# Recognizing a loop-rich site on a PTS transporter IIB subunit

Loops offer a binder an awkward chemical mixture: exposed backbone groups that need hydrogen-bond partners, nonpolar side chains that can be covered, and charges that are costly to take out of water. The site studied here, on subunit IIB of a PTS sugar transporter from the Terrabacteria group, combined such loops with the edges of nearby helices. The binder was a nanobody, and each variant was compared with the reference, the best design up to that point. All structures were computed, and every binding outcome was a prediction from a modeled interface, not a measurement.

Target sequence: MKRIIVACQGAVATSTIVKSKLKNFLDENGLEGQYEIVQCKVSEAQAKSRNADLCLETTQIVGEFFCPTYSAVPFLTKRGLPELKEKILEALK

Starting nanobody: QVQLVESGGALVQPGGSLRLSCAASGFTGSNYISRWYRQAPGKEREWVAGMNKNGNLISYEDSVKGRFTISRDDARNTVYLQMNSLKPEDTAVYYCNVVAERNYWGQGTQVTVSS

Predicted complex (target, then binder):
Amino acid sequence: MKRIIVACQGAVATSTIVKSKLKNFLDENGLEGQYEIVQCKVSEAQAKSRNADLCLETTQIVGEFFCPTYSAVPFLTKRGLPELKEKILEALK
Amino acid sequence: QVQLVESGGALVQPGGSLRLSCAASGFTGSNYISRWYRQAPGKEREWVAGMNKNGNLISYEDSVKGRFTISRDDARNTVYLQMNSLKPEDTAVYYCNVVAERNYWGQGTQVTVSS
């Protein structure tokens, strides 16, 4: 079971959109039923990253995490999305 | 190309100690995330210990806290797991994970604690 964090600075709507887009992407790539996504605030994400496989931040990443961490902004803007998708799949191997 | 090679796994009696090493070859870096995972027969792989990029934040899974110590030697590109007061429940294949420009995994080293 892969554990994925979607962290936001307080804007739940943005992280919910990212969660939905991430779920669709992972299910299309053979990971349906093999992951769980936890939404939380950025202030909680560092501790949760200790036992996570991936963290996506909806805004800026603050580096002291315990798992691979990337910006989810490409899910919203579509700029850089193929590159982000590759990083996501690599992190979940 | 980078490879991680774990070593130090052995058969040991309960209460014993082992030190696992995870040597990186071809790795040219500092400031990387280091983690240890383990997988017991018939179970999912579980996180055991982690260290952030700077090495100043360290965390442990509750059942190993106080018994296991993660450390690293950046000059040798080696991550360690010191395991003390070993219990039969610690029996597993232990995997090293390093996150730098990419996510790297070792092939594992077997630890068996037999009473």

Residues are numbered sequentially along each chain, not by an antibody scheme.

## CDR2, CDR1 and the target's Phe66 loop

The first variant had isoleucine in place of Ser59, a CDR2 residue that hydrogen-bonded to target Arg50 and lay against both it and Phe66. Computed binding went down, and no reliable pose emerged. Isoleucine has no hydroxyl to make that bond, and its branched side chain may also have crowded the site.

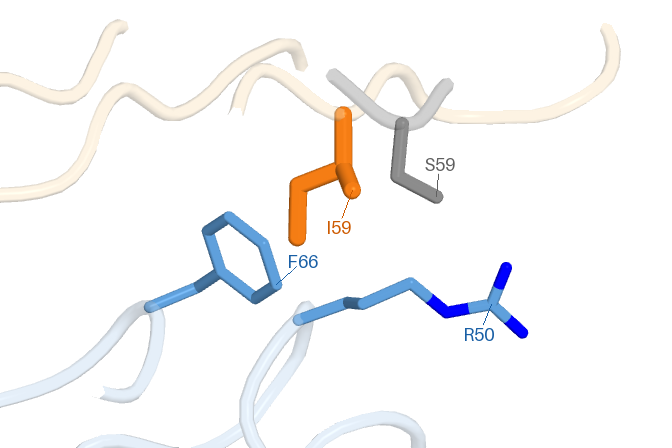
Isoleucine in place of Ser59 near Arg50 and Phe66, with the old side chain gray, the new one orange and target residues blue. The close-ups each come from a single predicted structure, whose polar contacts are dashed; only those that persist from model to model count as bonds in the text.

Threonine in place of Arg35 came together with tryptophan in place of Asn54. In CDR1, Arg35 had hydrogen-bonded to the backbone of target Ala52 and Phe66 and rested on Cys67; Asn54, in CDR2, had only grazed Glu64. The predicted effect was negative, and the complex could not be modeled with confidence. Threonine probably fell short of the carbonyls that arginine reached, although the bulky tryptophan could have shared the blame.

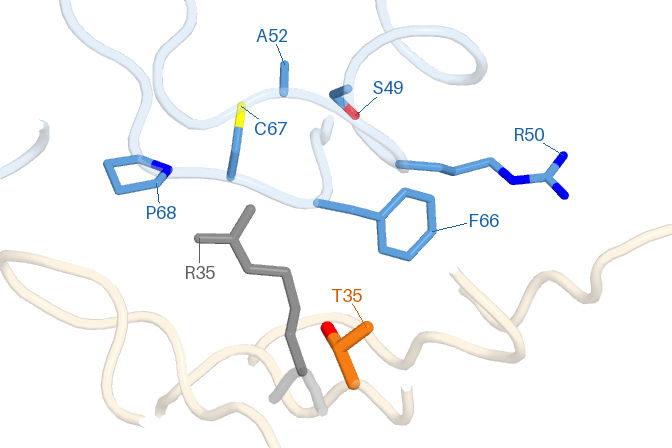
Threonine in place of Arg35, with target Arg50, Ala52, Phe66 and Cys67.

Neither Ser30 in CDR1 nor Lys53 in CDR2 touched the target consistently. With glycine in place of the first and serine in place of the second, the design ranked about the same. Gly30 remained free, while Ser53 hydrogen-bonded to target Glu64. Such a peripheral bond may merely have replaced one to water.

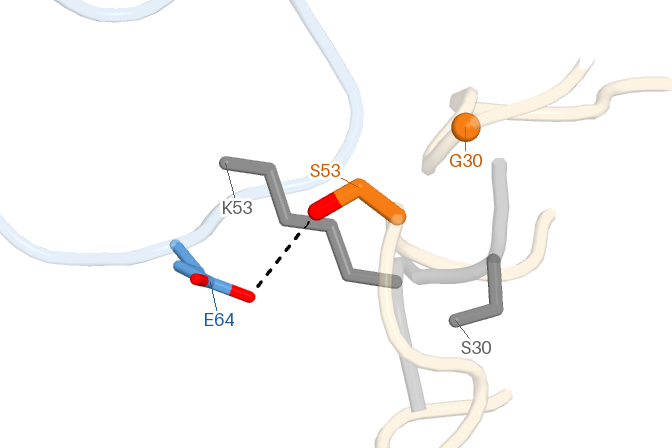
Serine in place of Lys53 and glycine in place of Ser30, with target Glu64.

Lysine was tried in place of Asn52, a CDR2 residue that brushed target Glu64, Phe65 and Phe66. Computed binding held steady. The lysine lay against Glu64 and formed a salt bridge with it, but the cost of desolvating both charges plausibly canceled their attraction.

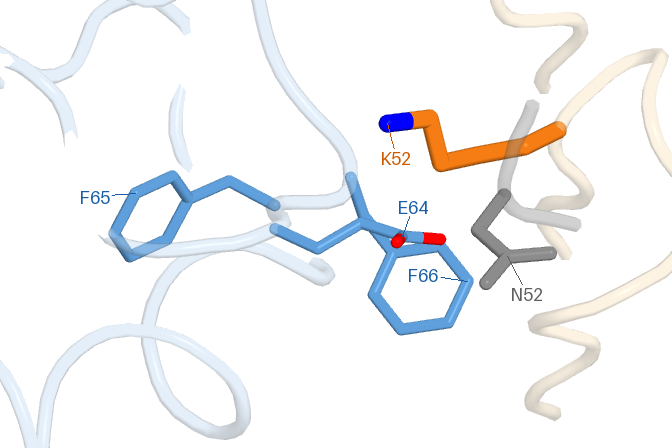
Lysine in place of Asn52, beside target Glu64, Phe65 and Phe66.

Leucine in place of Ser59 again altered the residue that met target Arg50 and Phe66. This variant ranked worse and had no dependable pose. Since leucine and isoleucine branch differently yet fared alike, the likely cause was something they shared: greater bulk, the missing hydroxyl, or both.

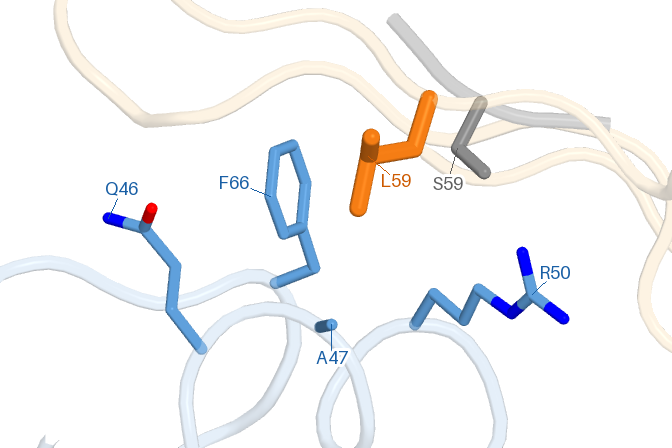
Leucine in place of Ser59, among target Gln46, Arg50 and Phe66.

The next variant combined serine in place of Asn52, which lightly touched target Glu64 through Phe66, with arginine in place of Glu101, a CDR3 residue without a stable contact. The predicted effect was positive, and both mutations entered the reference. Ser52 and the neighboring Asn54 settled against target Glu64, Leu57 reached target Gln46, and Arg101 just met target Glu90. A closer CDR2 fit or the reversed charge near Glu90 could have helped; their contributions were not separated.

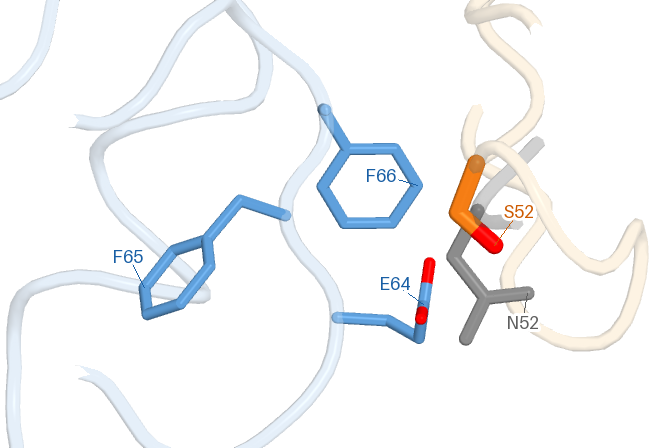
Serine in place of Asn52, beside target Glu64, Phe65 and Phe66.

## Side-chain fit near the target's Arg50 and Phe66

Binder Gly50, in CDR2, made only slight contact with target Phe66. With isoleucine in its place, computed binding went down. The new side chain pressed against target Arg50 and Phe66, and binder Trp47 and Ser52 found new hydrogen bonds. However, Arg35 lost its bond to the backbone of target Ala52, and Trp47 its bond to that of Arg50. The added bulk seemed to displace useful contacts nearby.

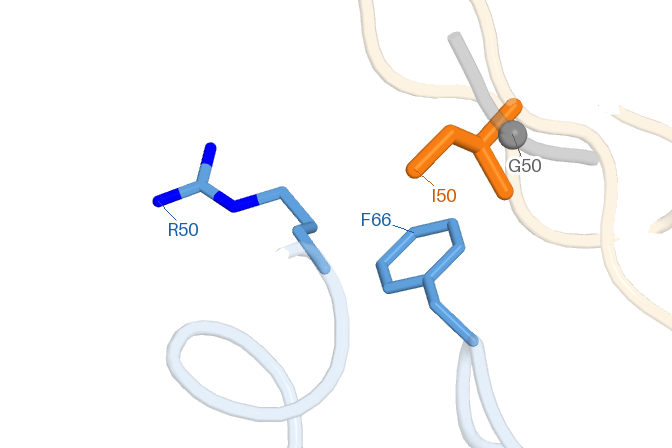
Isoleucine in place of Gly50, with target Arg50 and Phe66.

Histidine in place of Lys53 was paired with glycine in place of Leu57. Within CDR2, the lysine had by now been skimming target Glu64, while the leucine lay across Gln46, Glu64 and Phe66. The variant ranked far worse, with no trustworthy pose. Glycine removed a contacting side chain and may have loosened the loop, but neither mutation was tested alone.

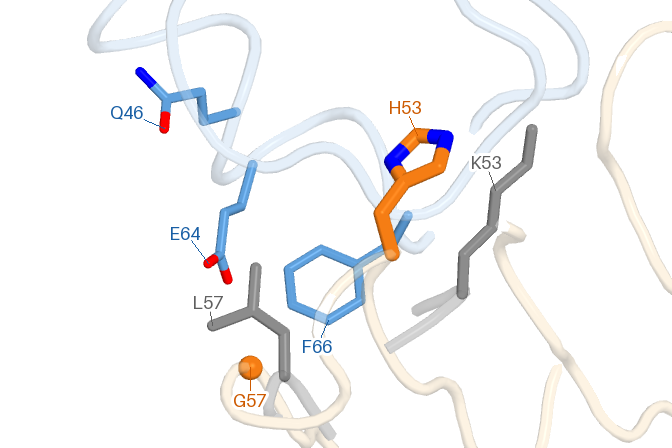
Glycine in place of Leu57 and histidine in place of Lys53, with target Gln46, Glu64 and Phe66.

Glutamine in place of Leu57 put a polar group where leucine had covered target Gln46, Glu64 and Phe66. The predicted effect was negative. Gln57 kept the latter two contacts but not Gln46. Its long, flexible side chain may have carried the amide into the interface without finding it a partner, though the contacts left the cause uncertain.

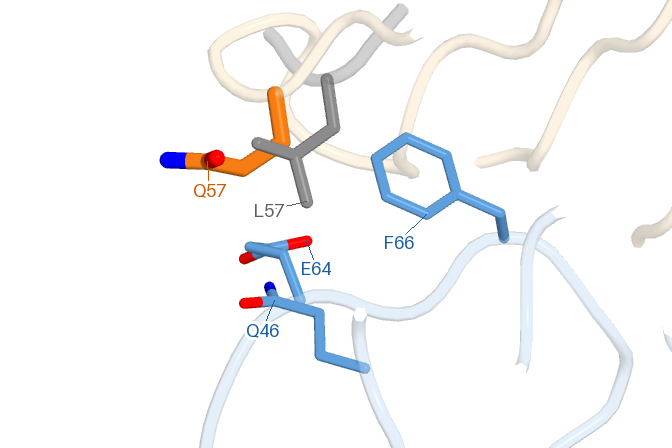
Glutamine in place of Leu57, facing target Gln46, Glu64 and Phe66.

Glutamate was then tested in place of Gly50, at the fringe of target Phe66. Computed binding went down sharply, and no convincing pose was found. Although target Arg50 offered an opposite charge nearby, this position apparently had little room, and a confined carboxylate would also have had to shed water.

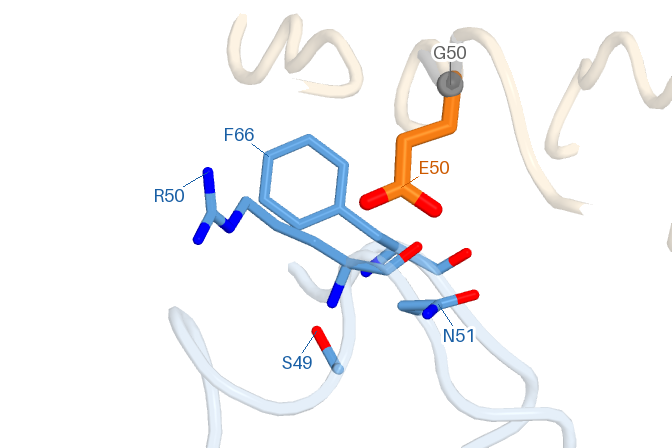
Glutamate in place of Gly50, overlaid on the reference pose with target Ser49, Arg50, Asn51 and Phe66.

In CDR1, Ile33 rested on target Phe66 and Cys67. The variant with leucine in its place ranked worse. Leu33 touched the same residues, while binder Asn54 came away from target Glu64. A subtle shift in seating was possible, but these contacts did not clearly explain the decline.

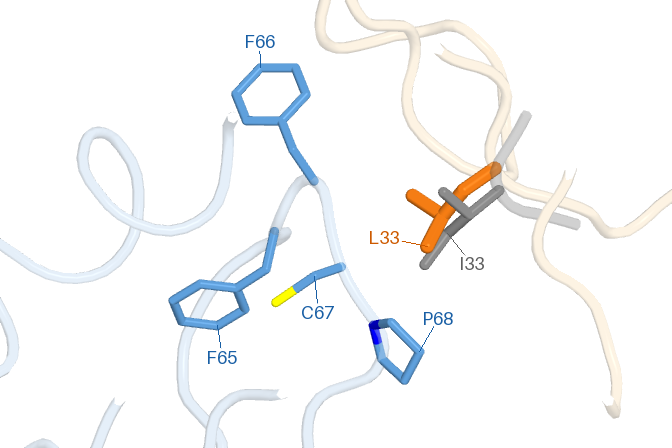
Leucine in place of Ile33, against target Phe66, Cys67 and Pro68.

## CDR3, Pro68 and the target's C-terminal helix

Alanine in place of Val99 shortened a CDR3 side chain that sat on target Pro68. Computed binding went up markedly, and this variant became the reference. Ala99 still touched Pro68. Binder Arg35 gained a hydrogen bond to the backbone of target Ser49 and contact with Phe66, and framework Tyr37 bonded to the backbone of target Arg50, while Trp47 and Ser59 gave up some contacts. The smaller residue probably let the nanobody seat more favorably.

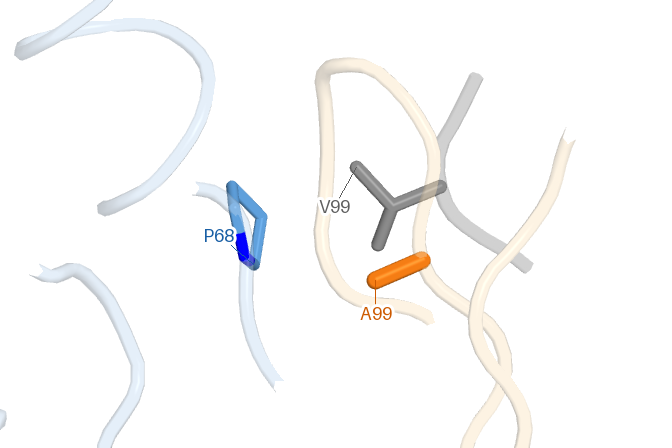
Alanine in place of Val99, next to target Pro68.

Proline was put in place of Arg102, which lay against target Glu90 and close to the like charge of Lys93. The predicted effect was strongly negative. Pro102 scarcely reached Glu90, and binder Arg35 lost its bonds to the backbone of target Ser49 and Arg50. Any relief from repulsion was apparently outweighed by the lost packing or by proline's restriction of the CDR3 backbone.

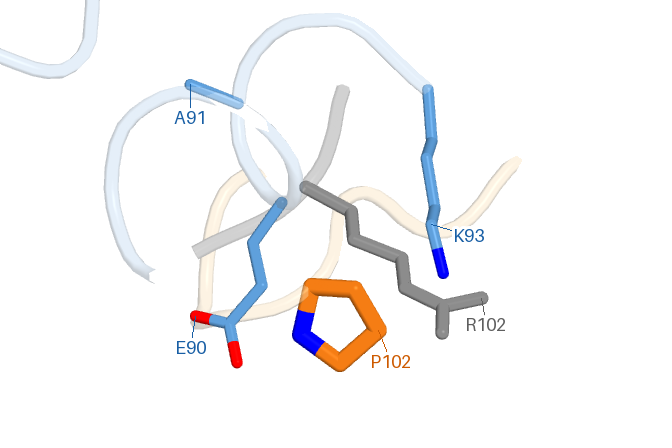
Proline in place of Arg102, near target Glu90, Ala91 and Lys93.

Methionine in place of Ile33 accompanied phenylalanine in place of Asn103. Ile33 had been touching target Phe66, Cys67 and Pro68, and Asn103 had hydrogen-bonded to the backbone of target Asp53 and Ala91. The ranking was essentially unchanged. Met33 kept the same partners, whereas Phe103 exchanged hydrogen bonds for packing against Asp53, Cys67 and Pro68. Binder Arg35 also lost its hold on target Phe66, so gains and losses may have balanced.

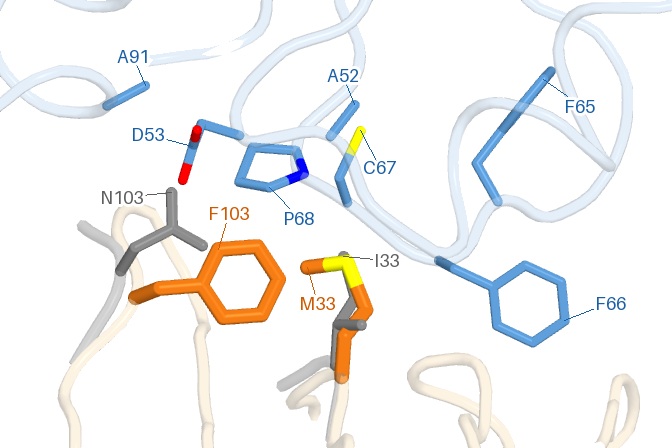
Phenylalanine in place of Asn103 and methionine in place of Ile33, with target Asp53, Phe66, Cys67, Pro68 and Ala91.

Histidine in place of Asn103 changed only the residue bonded to the backbone of target Asp53 and Ala91. The variant ranked better and was carried forward. His103 retained the bond to Asp53 and fitted against Asp53, Pro68 and Ala91. In the framework, Tyr37 switched its bond to target Asn51, and Trp47 regained its bond to the backbone of target Arg50. Imidazole probably suited the site because it supplied both a flat packing surface and a hydrogen-bond donor.

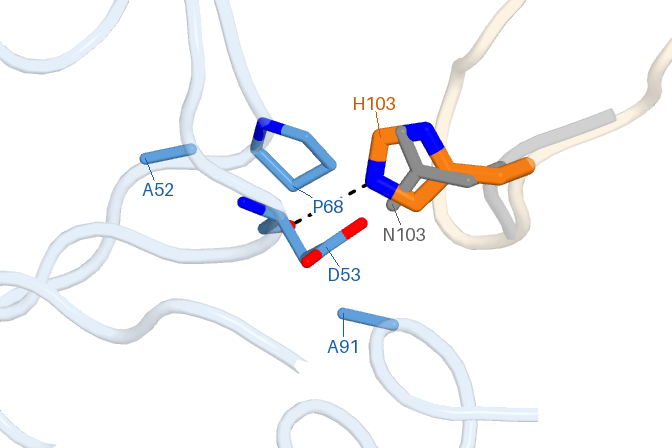
Histidine in place of Asn103, among target Asp53, Pro68 and Ala91.

Another variant had arginine in place of Asn54, which hydrogen-bonded to target Glu64, and asparagine in place of His103, which met target Asp53, Pro68 and Ala91. Computed binding went down. Arg54 formed a salt bridge with Glu64, while Asn103 restored the earlier backbone bonds without the ring's packing. Undoing the histidine gain was the likely cause, and the salt bridge did not make up the difference.

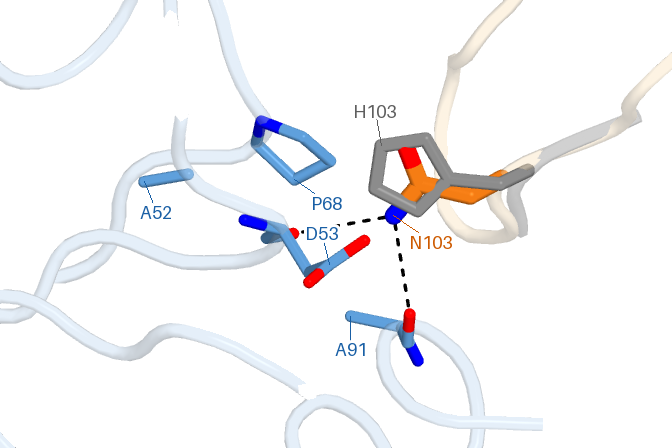
Asparagine in place of His103, among target Asp53, Pro68 and Ala91.

## The rim around the target's Glu64

Leucine in place of Ile33, which covered target Phe66, Cys67 and Pro68, was joined by alanine in place of Ser52, which touched target Glu64. The predicted effect was neutral. Leu33 missed Pro68, binder Ala52 made only glancing contacts, and Asn54 lost its bond to Glu64. Leucine had been unfavorable earlier, so the alanine or the altered reference may have compensated.

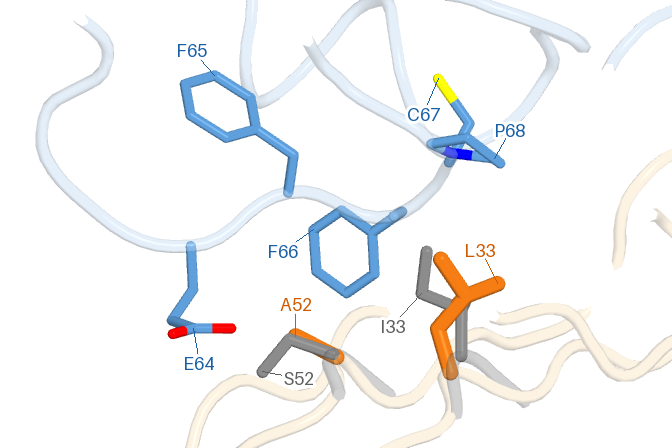
Leucine in place of Ile33 and alanine in place of Ser52, with target Glu64, Phe66, Cys67 and Pro68.

Serine in place of Leu57 shortened the side chain spanning target Gln46, Glu64 and Phe66. Computed binding stayed level, and the reference was retained. Ser57 touched Glu64 and Phe66 but not Gln46, and binder Ser52 gained a hydrogen bond to Glu64. In this background, then, neither a large hydrophobic residue nor the Gln46 contact appeared essential.

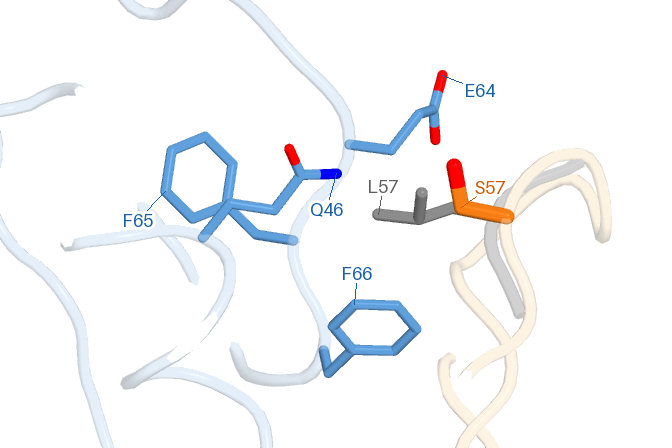
Serine in place of Leu57, facing target Gln46, Glu64 and Phe66.

## The interface as a whole

The best design carried serine in place of Asn52, alanine in place of Val99, arginine in place of Glu101 and histidine in place of Asn103. It ranked far better than the starting nanobody, and its interface was modeled with confidence.

Final nanobody: QVQLVESGGALVQPGGSLRLSCAASGFTGSNYISRWYRQAPGKEREWVAGMSKNGNLISYEDSVKGRFTISRDDARNTVYLQMNSLKPEDTAVYYCNVAARRHYWGQGTQVTVSS

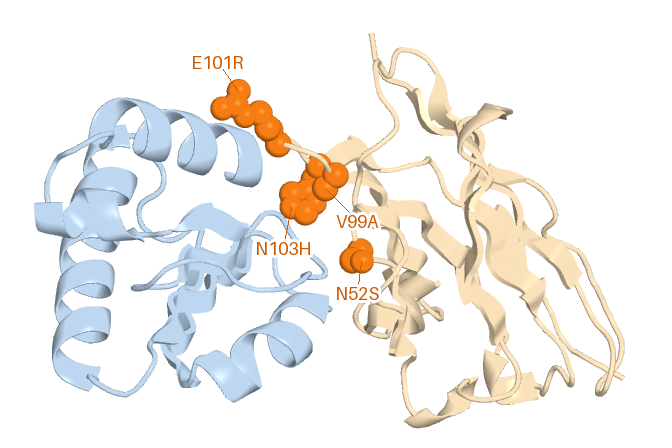
The final complex, with the target pale blue, the binder pale orange and side chains that differ from the start as orange spheres.

The predictions favored a binder that satisfied the target's exposed backbone. Binder Arg35 reached the backbone of target Ser49, Arg50, Ala52 and Phe66, supported by Tyr37 and Trp47 at target Asn51 and Arg50. Around target Phe66 through Pro68, the preferred binder residues were a nonpolar isoleucine at 33, glycine at 50, a small hydroxyl-bearing serine at 59 and alanine at 99. CDR3 did best with a ring able to hydrogen-bond at 103, and with Arg101 and Arg102 facing target Glu90.

The rim near target Glu64 was more tolerant, accepting leucine or serine at binder position 57, but added salt bridges there brought no evident predicted gain. The models argued against bulk or charge at binder position 50, large aliphatic residues at 59, glutamine at 57 and proline at 102.